# Antibody Fv designs against elongation factor 1-beta

## The target and its site

The target was elongation factor 1-beta from Thermoprotei, or possibly one domain of it. This protein exchanges nucleotides on elongation factor 1-alpha during translation.

Target sequence: MSSGSSYGQVVVVMKIYPKGVEVDLKDIVNEFKERIDQKYRILKWEEEYIAFGYKALRLYVLAPEELEGGTEELENIAKSIEAVDNVDIELVSRVMF

Starting Fv: VH: QVQLQESGPGLVAPSQSLSITCTVSGFSLTKKSLNWVRQPPGKGLEWLGMIRSSGKTSYNSALKSRLSISKDNSKSQVFLKMNSLHTDDTARYYCARFNIMRLDYWGQGTTLTVSS VL: DIVLTQSPASLSASVGETVTITCRASGNINKVLAWYQQKQGKSPQLLVYYASKLADGVPSRFSGSGSGTQYSLKINSLQPDDFGSYYCQHVEGSSATFGGGTKLEIK

The site comprised strand residues K15, Y17, P18, E48 to A51, Y54, D85, N86 and D88, and loop residues K19 to V21, F52 and G53. Numbering here is sequential along each chain. Binder residues are marked VH or VL, and unmarked residues belong to the target.

In the starting complex, VH W47, M50, R52 and F98 surrounded F52, while the backbone of VL G93 hydrogen-bonded to those of I50 and F52. VH CDR3 lay over Y17 and Y54, and VL K31 and K53 formed salt bridges with D88 and D85, respectively.

All structures and effects were computed, with each outcome drawn from a comparison of predicted interfaces and none from measurement. Every design was made from, and compared with, the best one up to that point, called the template.

## The VH loops and their VL neighbors

With a change of I to V at position 100 of VH, binding was predicted to be better. Both side chains lay against K19, Y54 and D85, so the contacts did not explain the gain, although the shorter valine may have fitted more easily. This design became the template.

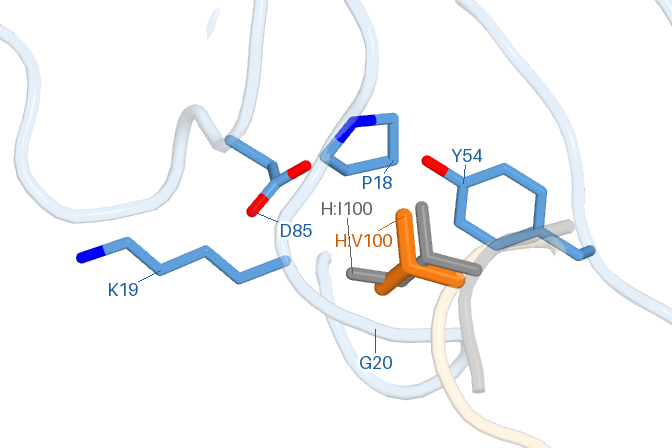
I to V at VH position 100, with the old side chain in gray, the new one in orange and target residues including K19, Y54 and D85 in blue. The close-ups each come from a single predicted structure, whose polar contacts are dashed; the text follows the consensus of the predictions, so the two can differ.

Following R to V at position 52 of VH and E to Y at position 92 of VL, the Fv was expected to bind more weakly. The valine still met F52, and the tyrosine, like the glutamate, only grazed I50 and A51. A short side chain may have covered F52 less fully than arginine, but either change could have been responsible. Neither was kept.

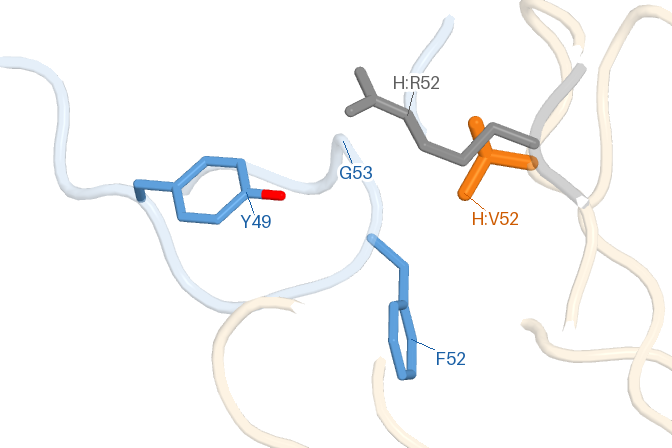
R to V at VH position 52, with target Y49, F52 and G53.

Carrying M to W at position 101 of VH, the Fv was predicted to be a far weaker binder than the template. The methionine had rested among Y17, I50 and Y54, whereas with tryptophan the complex could not be modelled reliably. The rigid double ring was probably too large for that space, and it was discarded.

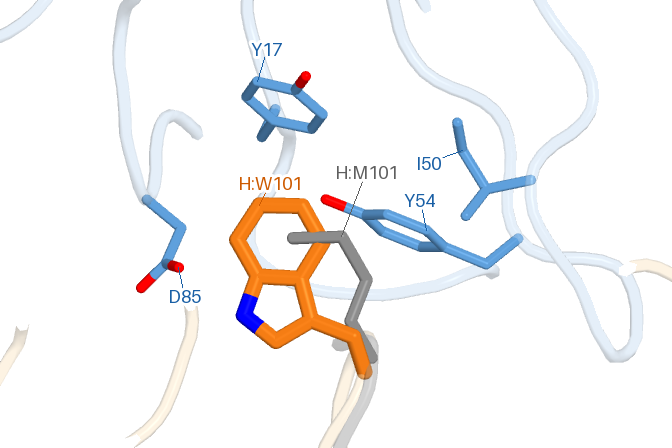
M to W at VH position 101, with target Y17, I50 and Y54.

V to H at position 100 of VH, together with E to I at position 92 of VL, left a much weaker binder in the prediction. No dependable binding arrangement emerged. A polar ring may have fitted poorly where valine had met K19, Y54 and D85, though its effect could not be separated from the loss of the VL glutamate. The template was unchanged.

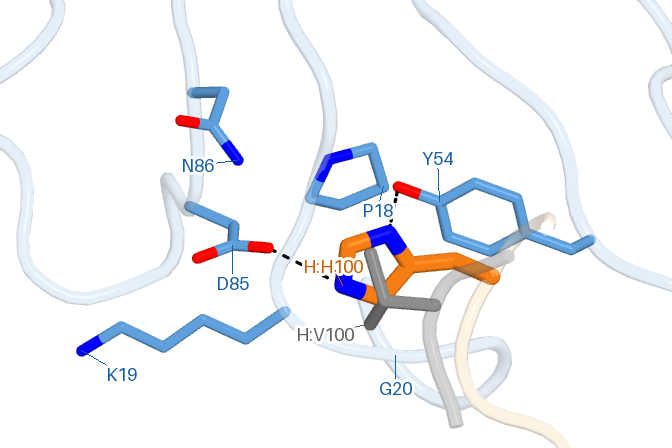
V to H at VH position 100, with target residues including K19, Y54 and D85.

When L was changed to F at position 103 of VH, computed binding improved. The leucine had made no consistent contact with the target, and the phenylalanine only brushed F52, but VH F98 gained a contact with Y54. The larger ring may therefore have acted indirectly, by supporting the CDR3 loop. It was carried forward.

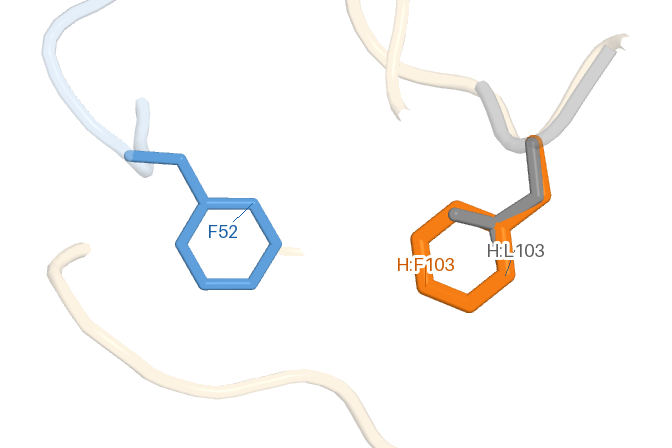
L to F at VH position 103, with target F52.

## VL CDR3 and the F52 loop

Following V to A at position 91 of VL, predicted binding was weaker. The valine had pressed against A51 and F52, whereas alanine only skimmed these residues and I50. VL A96 gained contact with F52, but VH F98 lost Y54 and VH M101 lost I50, suggesting that the smaller side chain loosened the surrounding interface. Valine was retained.

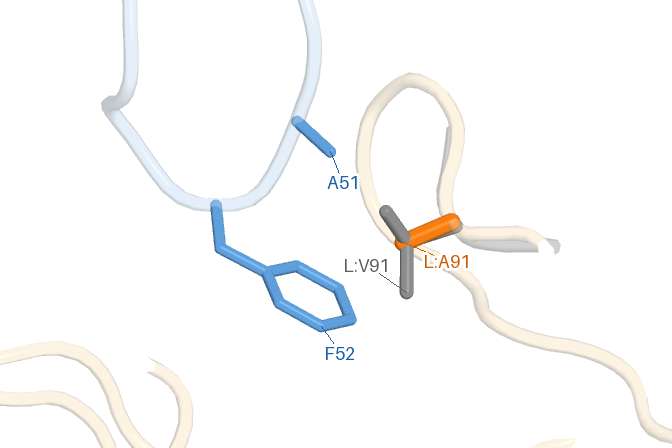
V to A at VL position 91, with target A51 and F52.

Carrying G to Y at position 93 of VL, the Fv was expected to be a much weaker binder. The tyrosine reached Y49 and kept the backbone hydrogen bond to F52, but the bond to I50 disappeared, as did the contact between VH W47 and F52. Glycine, having no side chain, probably permitted a closer approach of the two backbones. The change was dropped.

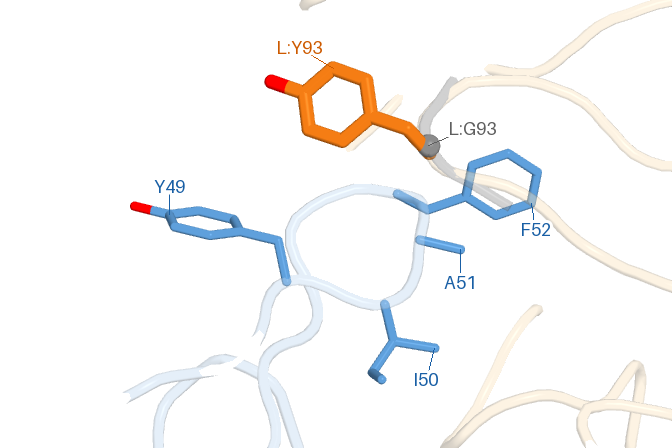
G to Y at VL position 93, with target Y49, I50, A51 and F52.

S to N at position 94 and A to L at position 96, both in VL, left the Fv a stronger predicted binder. The asparagine stayed peripheral, near Y49 and F52, while the leucine made firm nonpolar contact with the F52 ring that alanine had only grazed.

Elsewhere, VH R52 gained a hydrogen bond to the F52 backbone, VH S58 met F52, and VH R102 formed a salt bridge with D85. VH F98 lost Y54, and VH V100 lost K19 and D85. Leucine seemed the likelier contributor, although this design alone could not show it. Both changes entered the template.

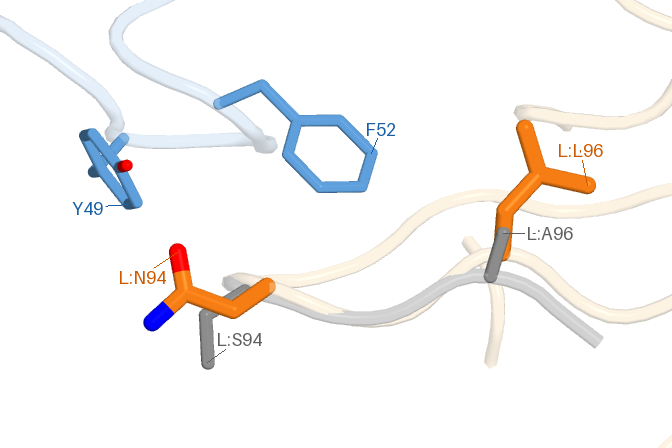
S to N at VL position 94 and A to L at VL position 96, with target Y49 and F52.

With V to I at position 100 of VH and N to S at position 94 of VL, binding was predicted to be comparable. Both changes restored starting residues. Isoleucine touched K19, Y54 and D85 where valine had touched G20 and Y54, and serine stayed at the fringe of F52. The earlier advantage of valine was not evident in this combination, but the template stood.

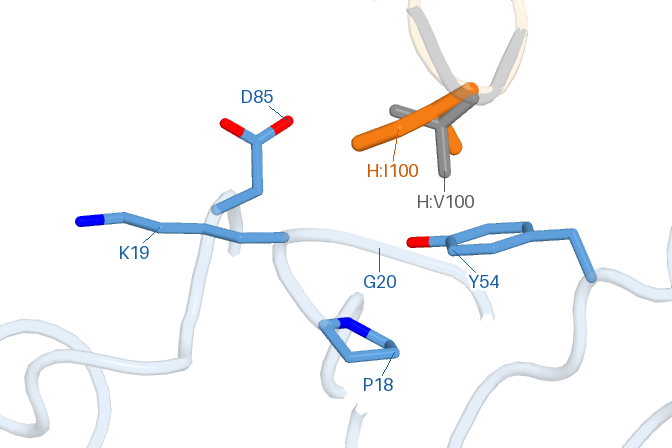
V to I at VH position 100, with target residues including K19, G20, Y54 and D85.

Following V to A at position 91 of VL, now on the newer template, the Fv was expected to bind about as strongly as before. Alanine kept F52 but gave up A51. VH M101 took up A51 and released Y17, VL V32 met Y17, and VH V100 regained K19. With VL L96 present, the neighbors appeared able to compensate for a change that had earlier been costly. It was not adopted.

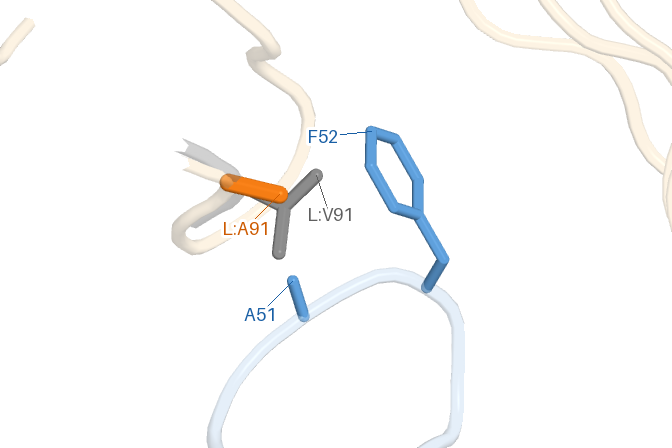
V to A at VL position 91, with target A51 and F52.

## The F52 pocket and its periphery

Carrying K to Y at position 31 and L to V at position 96, both in VL, the Fv was predicted to be a weaker binder. The tyrosine made only marginal contact with D88 and could not replace the lysine's salt bridge. Valine still reached F52, while VH R52 lost its bond to the F52 backbone and VH V100 gained K19. The missing charge, the shorter side chain or both could have been responsible, and neither change was kept.

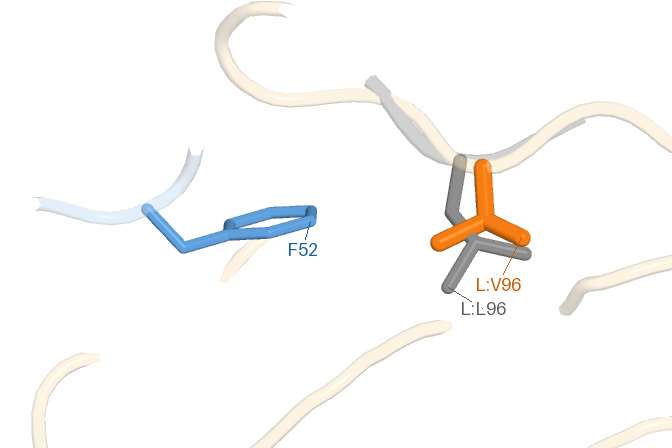
L to V at VL position 96, with target F52.

R to K at position 52 of VH, combined with G to D at position 93 of VL, left a far weaker binder as modelled. Lysine stayed against F52 without the arginine's hydrogen bond. Aspartate lost both of glycine's backbone bonds and only skirted Y49 through F52. VH S58 also left F52, although VL K53 gained a salt bridge with D85. The earlier tyrosine result suggested that losing the glycine mattered, but it was not isolated here. The pair was rejected.

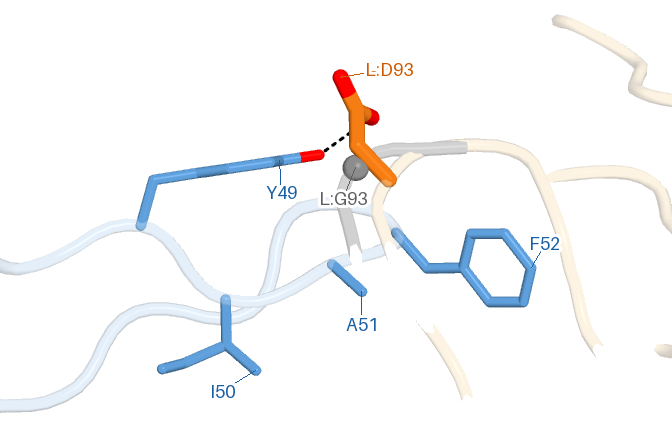
G to D at VL position 93, with target Y49, I50, A51 and F52.

When N to S at position 94 of VL was the only change, predicted binding was comparable. Neither residue did more than graze the target near F52. Because this design kept VL L96, it pointed to the leucine as the source of the gain from the earlier paired change. The template kept its asparagine.

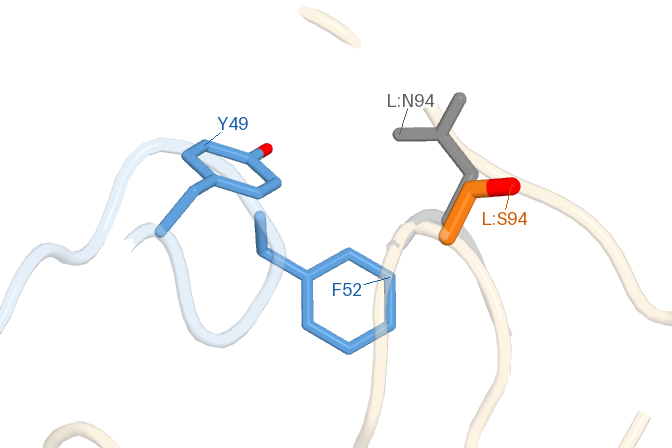
N to S at VL position 94, with target Y49 and F52.

Following L to I at position 34 and S to N at position 58, both in VH, computed binding was about as strong as before. Position 34 had no lasting target contact with either residue, and asparagine met F52 as serine had. VH R52 lost its bond to the F52 backbone without evident cost, suggesting that this bond was dispensable. Neither change was taken forward.

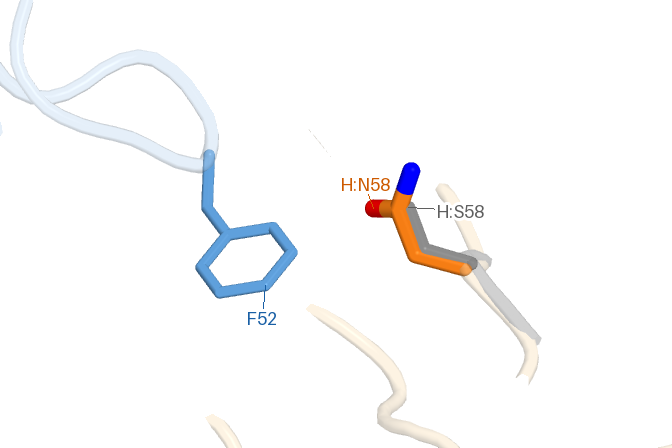
S to N at VH position 58, with target F52.

Carrying F to R at position 98 and N to H at position 99, both in VH, the Fv was expected to be a weaker binder. Arginine still lay against F52, and histidine remained marginal, near K19 and now D85. VH M101 lost I50 and VL V91 lost A51, while VH V100 gained K19. A charge in the largely nonpolar pocket may have disturbed its packing, though the histidine could also have contributed. Both were discarded.

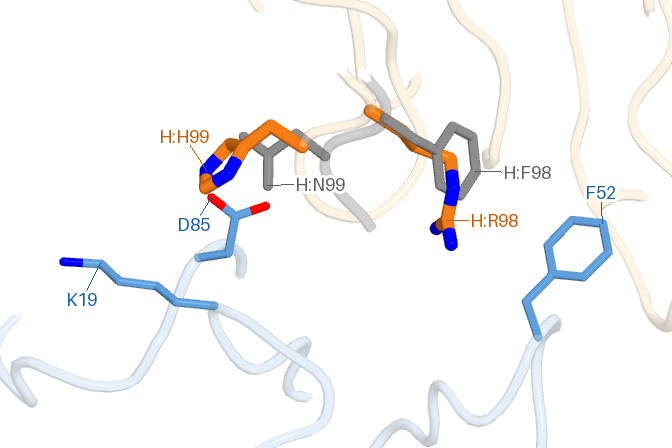
F to R at VH position 98 and N to H at VH position 99, with target K19, F52 and D85.

N to M at position 94 of VL left an equally good predicted binder. Methionine made fuller contact with F52 than asparagine had, but VH F98 lost that residue and VH R52 lost its bond to the F52 backbone. The new contact apparently displaced others instead of adding to them, and the template stayed the same.

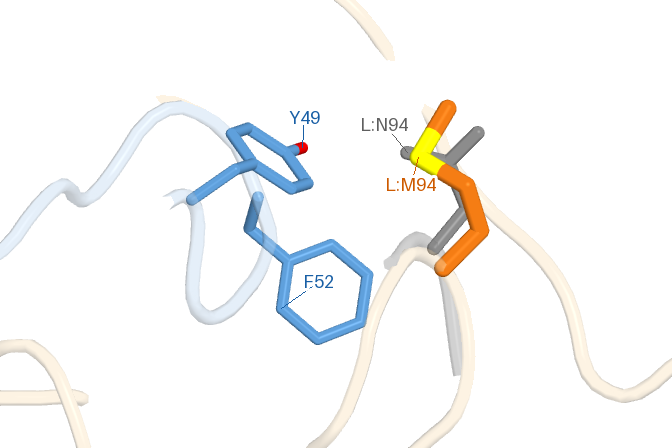
N to M at VL position 94, with target Y49 and F52.

## The face bearing Y17, Y54 and D85

With Y to L at position 50 and V to E at position 91, both in VL, binding was predicted to be far poorer. The tyrosine had lain against Y17, D85 and N86 and hydrogen-bonded to D85, whereas leucine kept only Y17 and N86. Glutamate retained A51 and F52 but placed a charge against these nonpolar residues. VH M101 lost I50, and the salt bridge from VL K31 to D88 broke. Either change could plausibly have caused the decline, and both were dropped.

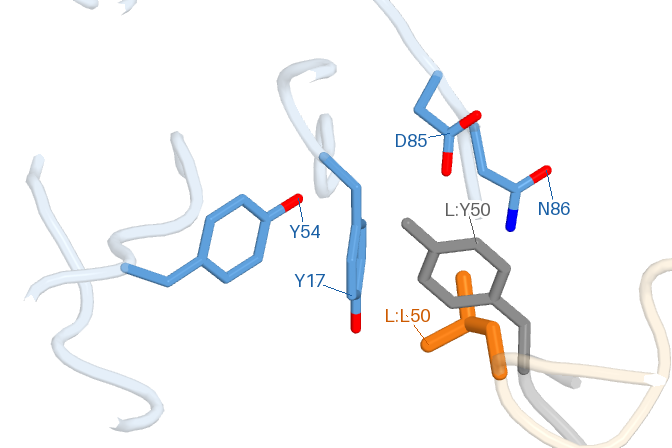
Y to L at VL position 50, with target Y17, Y54, D85 and N86.

Following M to V at position 101 of VH and V to I at position 32 of VL, the Fv was predicted to bind more strongly. The VH valine kept only Y54 of the methionine's partners, giving up Y17 and I50. The VL isoleucine met Y17, where its predecessor had met I50. VL Y50 gained a hydrogen bond to Y54, and VH F98 lost F52. The changes may have been complementary, one freeing space that the other used, but neither was tested alone. Both were kept.

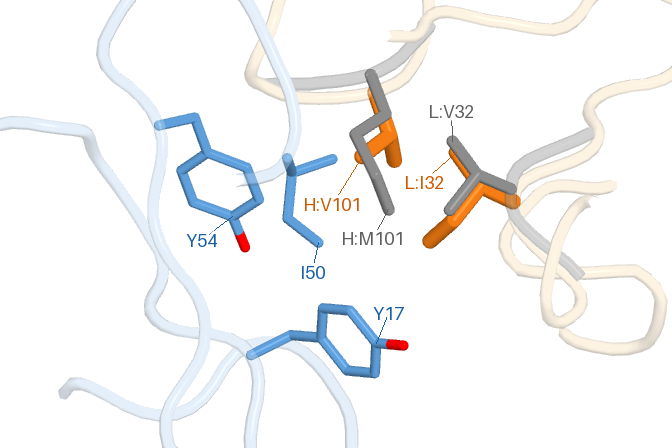
M to V at VH position 101 and V to I at VL position 32, with target Y17, I50 and Y54.

## The final complex

That last design was the best overall. It carried V100, V101 and F103 in VH, and I32, N94 and L96 in VL. Its interface was modelled with confidence, and its predicted binding was far better than that of the starting Fv.

Final Fv: VH: QVQLQESGPGLVAPSQSLSITCTVSGFSLTKKSLNWVRQPPGKGLEWLGMIRSSGKTSYNSALKSRLSISKDNSKSQVFLKMNSLHTDDTARYYCARFNVVRFDYWGQGTTLTVSS VL: DIVLTQSPASLSASVGETVTITCRASGNINKILAWYQQKQGKSPQLLVYYASKLADGVPSRFSGSGSGTQYSLKINSLQPDDFGSYYCQHVEGNSLTFGGGTKLEIK

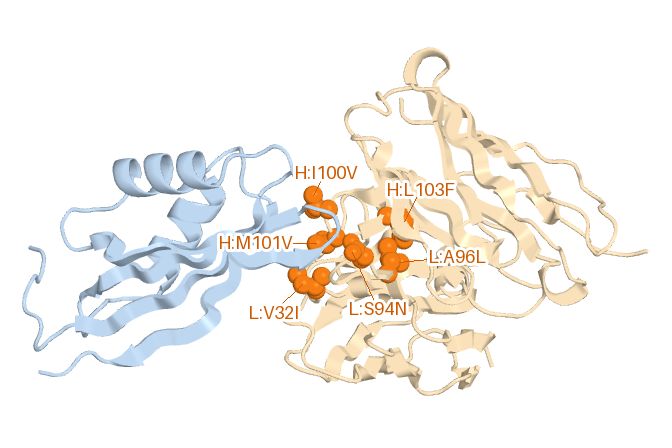
The whole final complex, with the target in pale blue, the binder in pale orange and side chains that differ from the start as orange spheres.

## What the target wants from a binder

The predictions favored a largely nonpolar enclosure for F52, formed by VH W47, M50, R52 and S58 with VL V91 and L96. Leucine served better than alanine at VL 96, and phenylalanine better than leucine at nearby VH 103. Glycine at VL 93 allowed backbone hydrogen bonds to I50 and F52, and both designs that replaced it fared far worse. VL 94 accepted serine, asparagine or methionine.

Over Y17 and Y54, the predictions favored compact aliphatic residues at VH 100 and 101, with isoleucine at VL 32 accompanying valine at VH 101. Along the acidic edge, they favored keeping VL K31 opposite D88, VH R102 and VL K53 near D85, and VL Y50, whose ring covered Y17 while its hydroxyl could bond to Y54 and D85.

The clearest changes to avoid were tryptophan at VH 101 and tyrosine at VL 93. On the weaker evidence of paired changes, the predictions also disfavored histidine at VH 100, charges at VH 98 or VL 91, and replacement of VH R52 or of VL K31, Y50 or E92.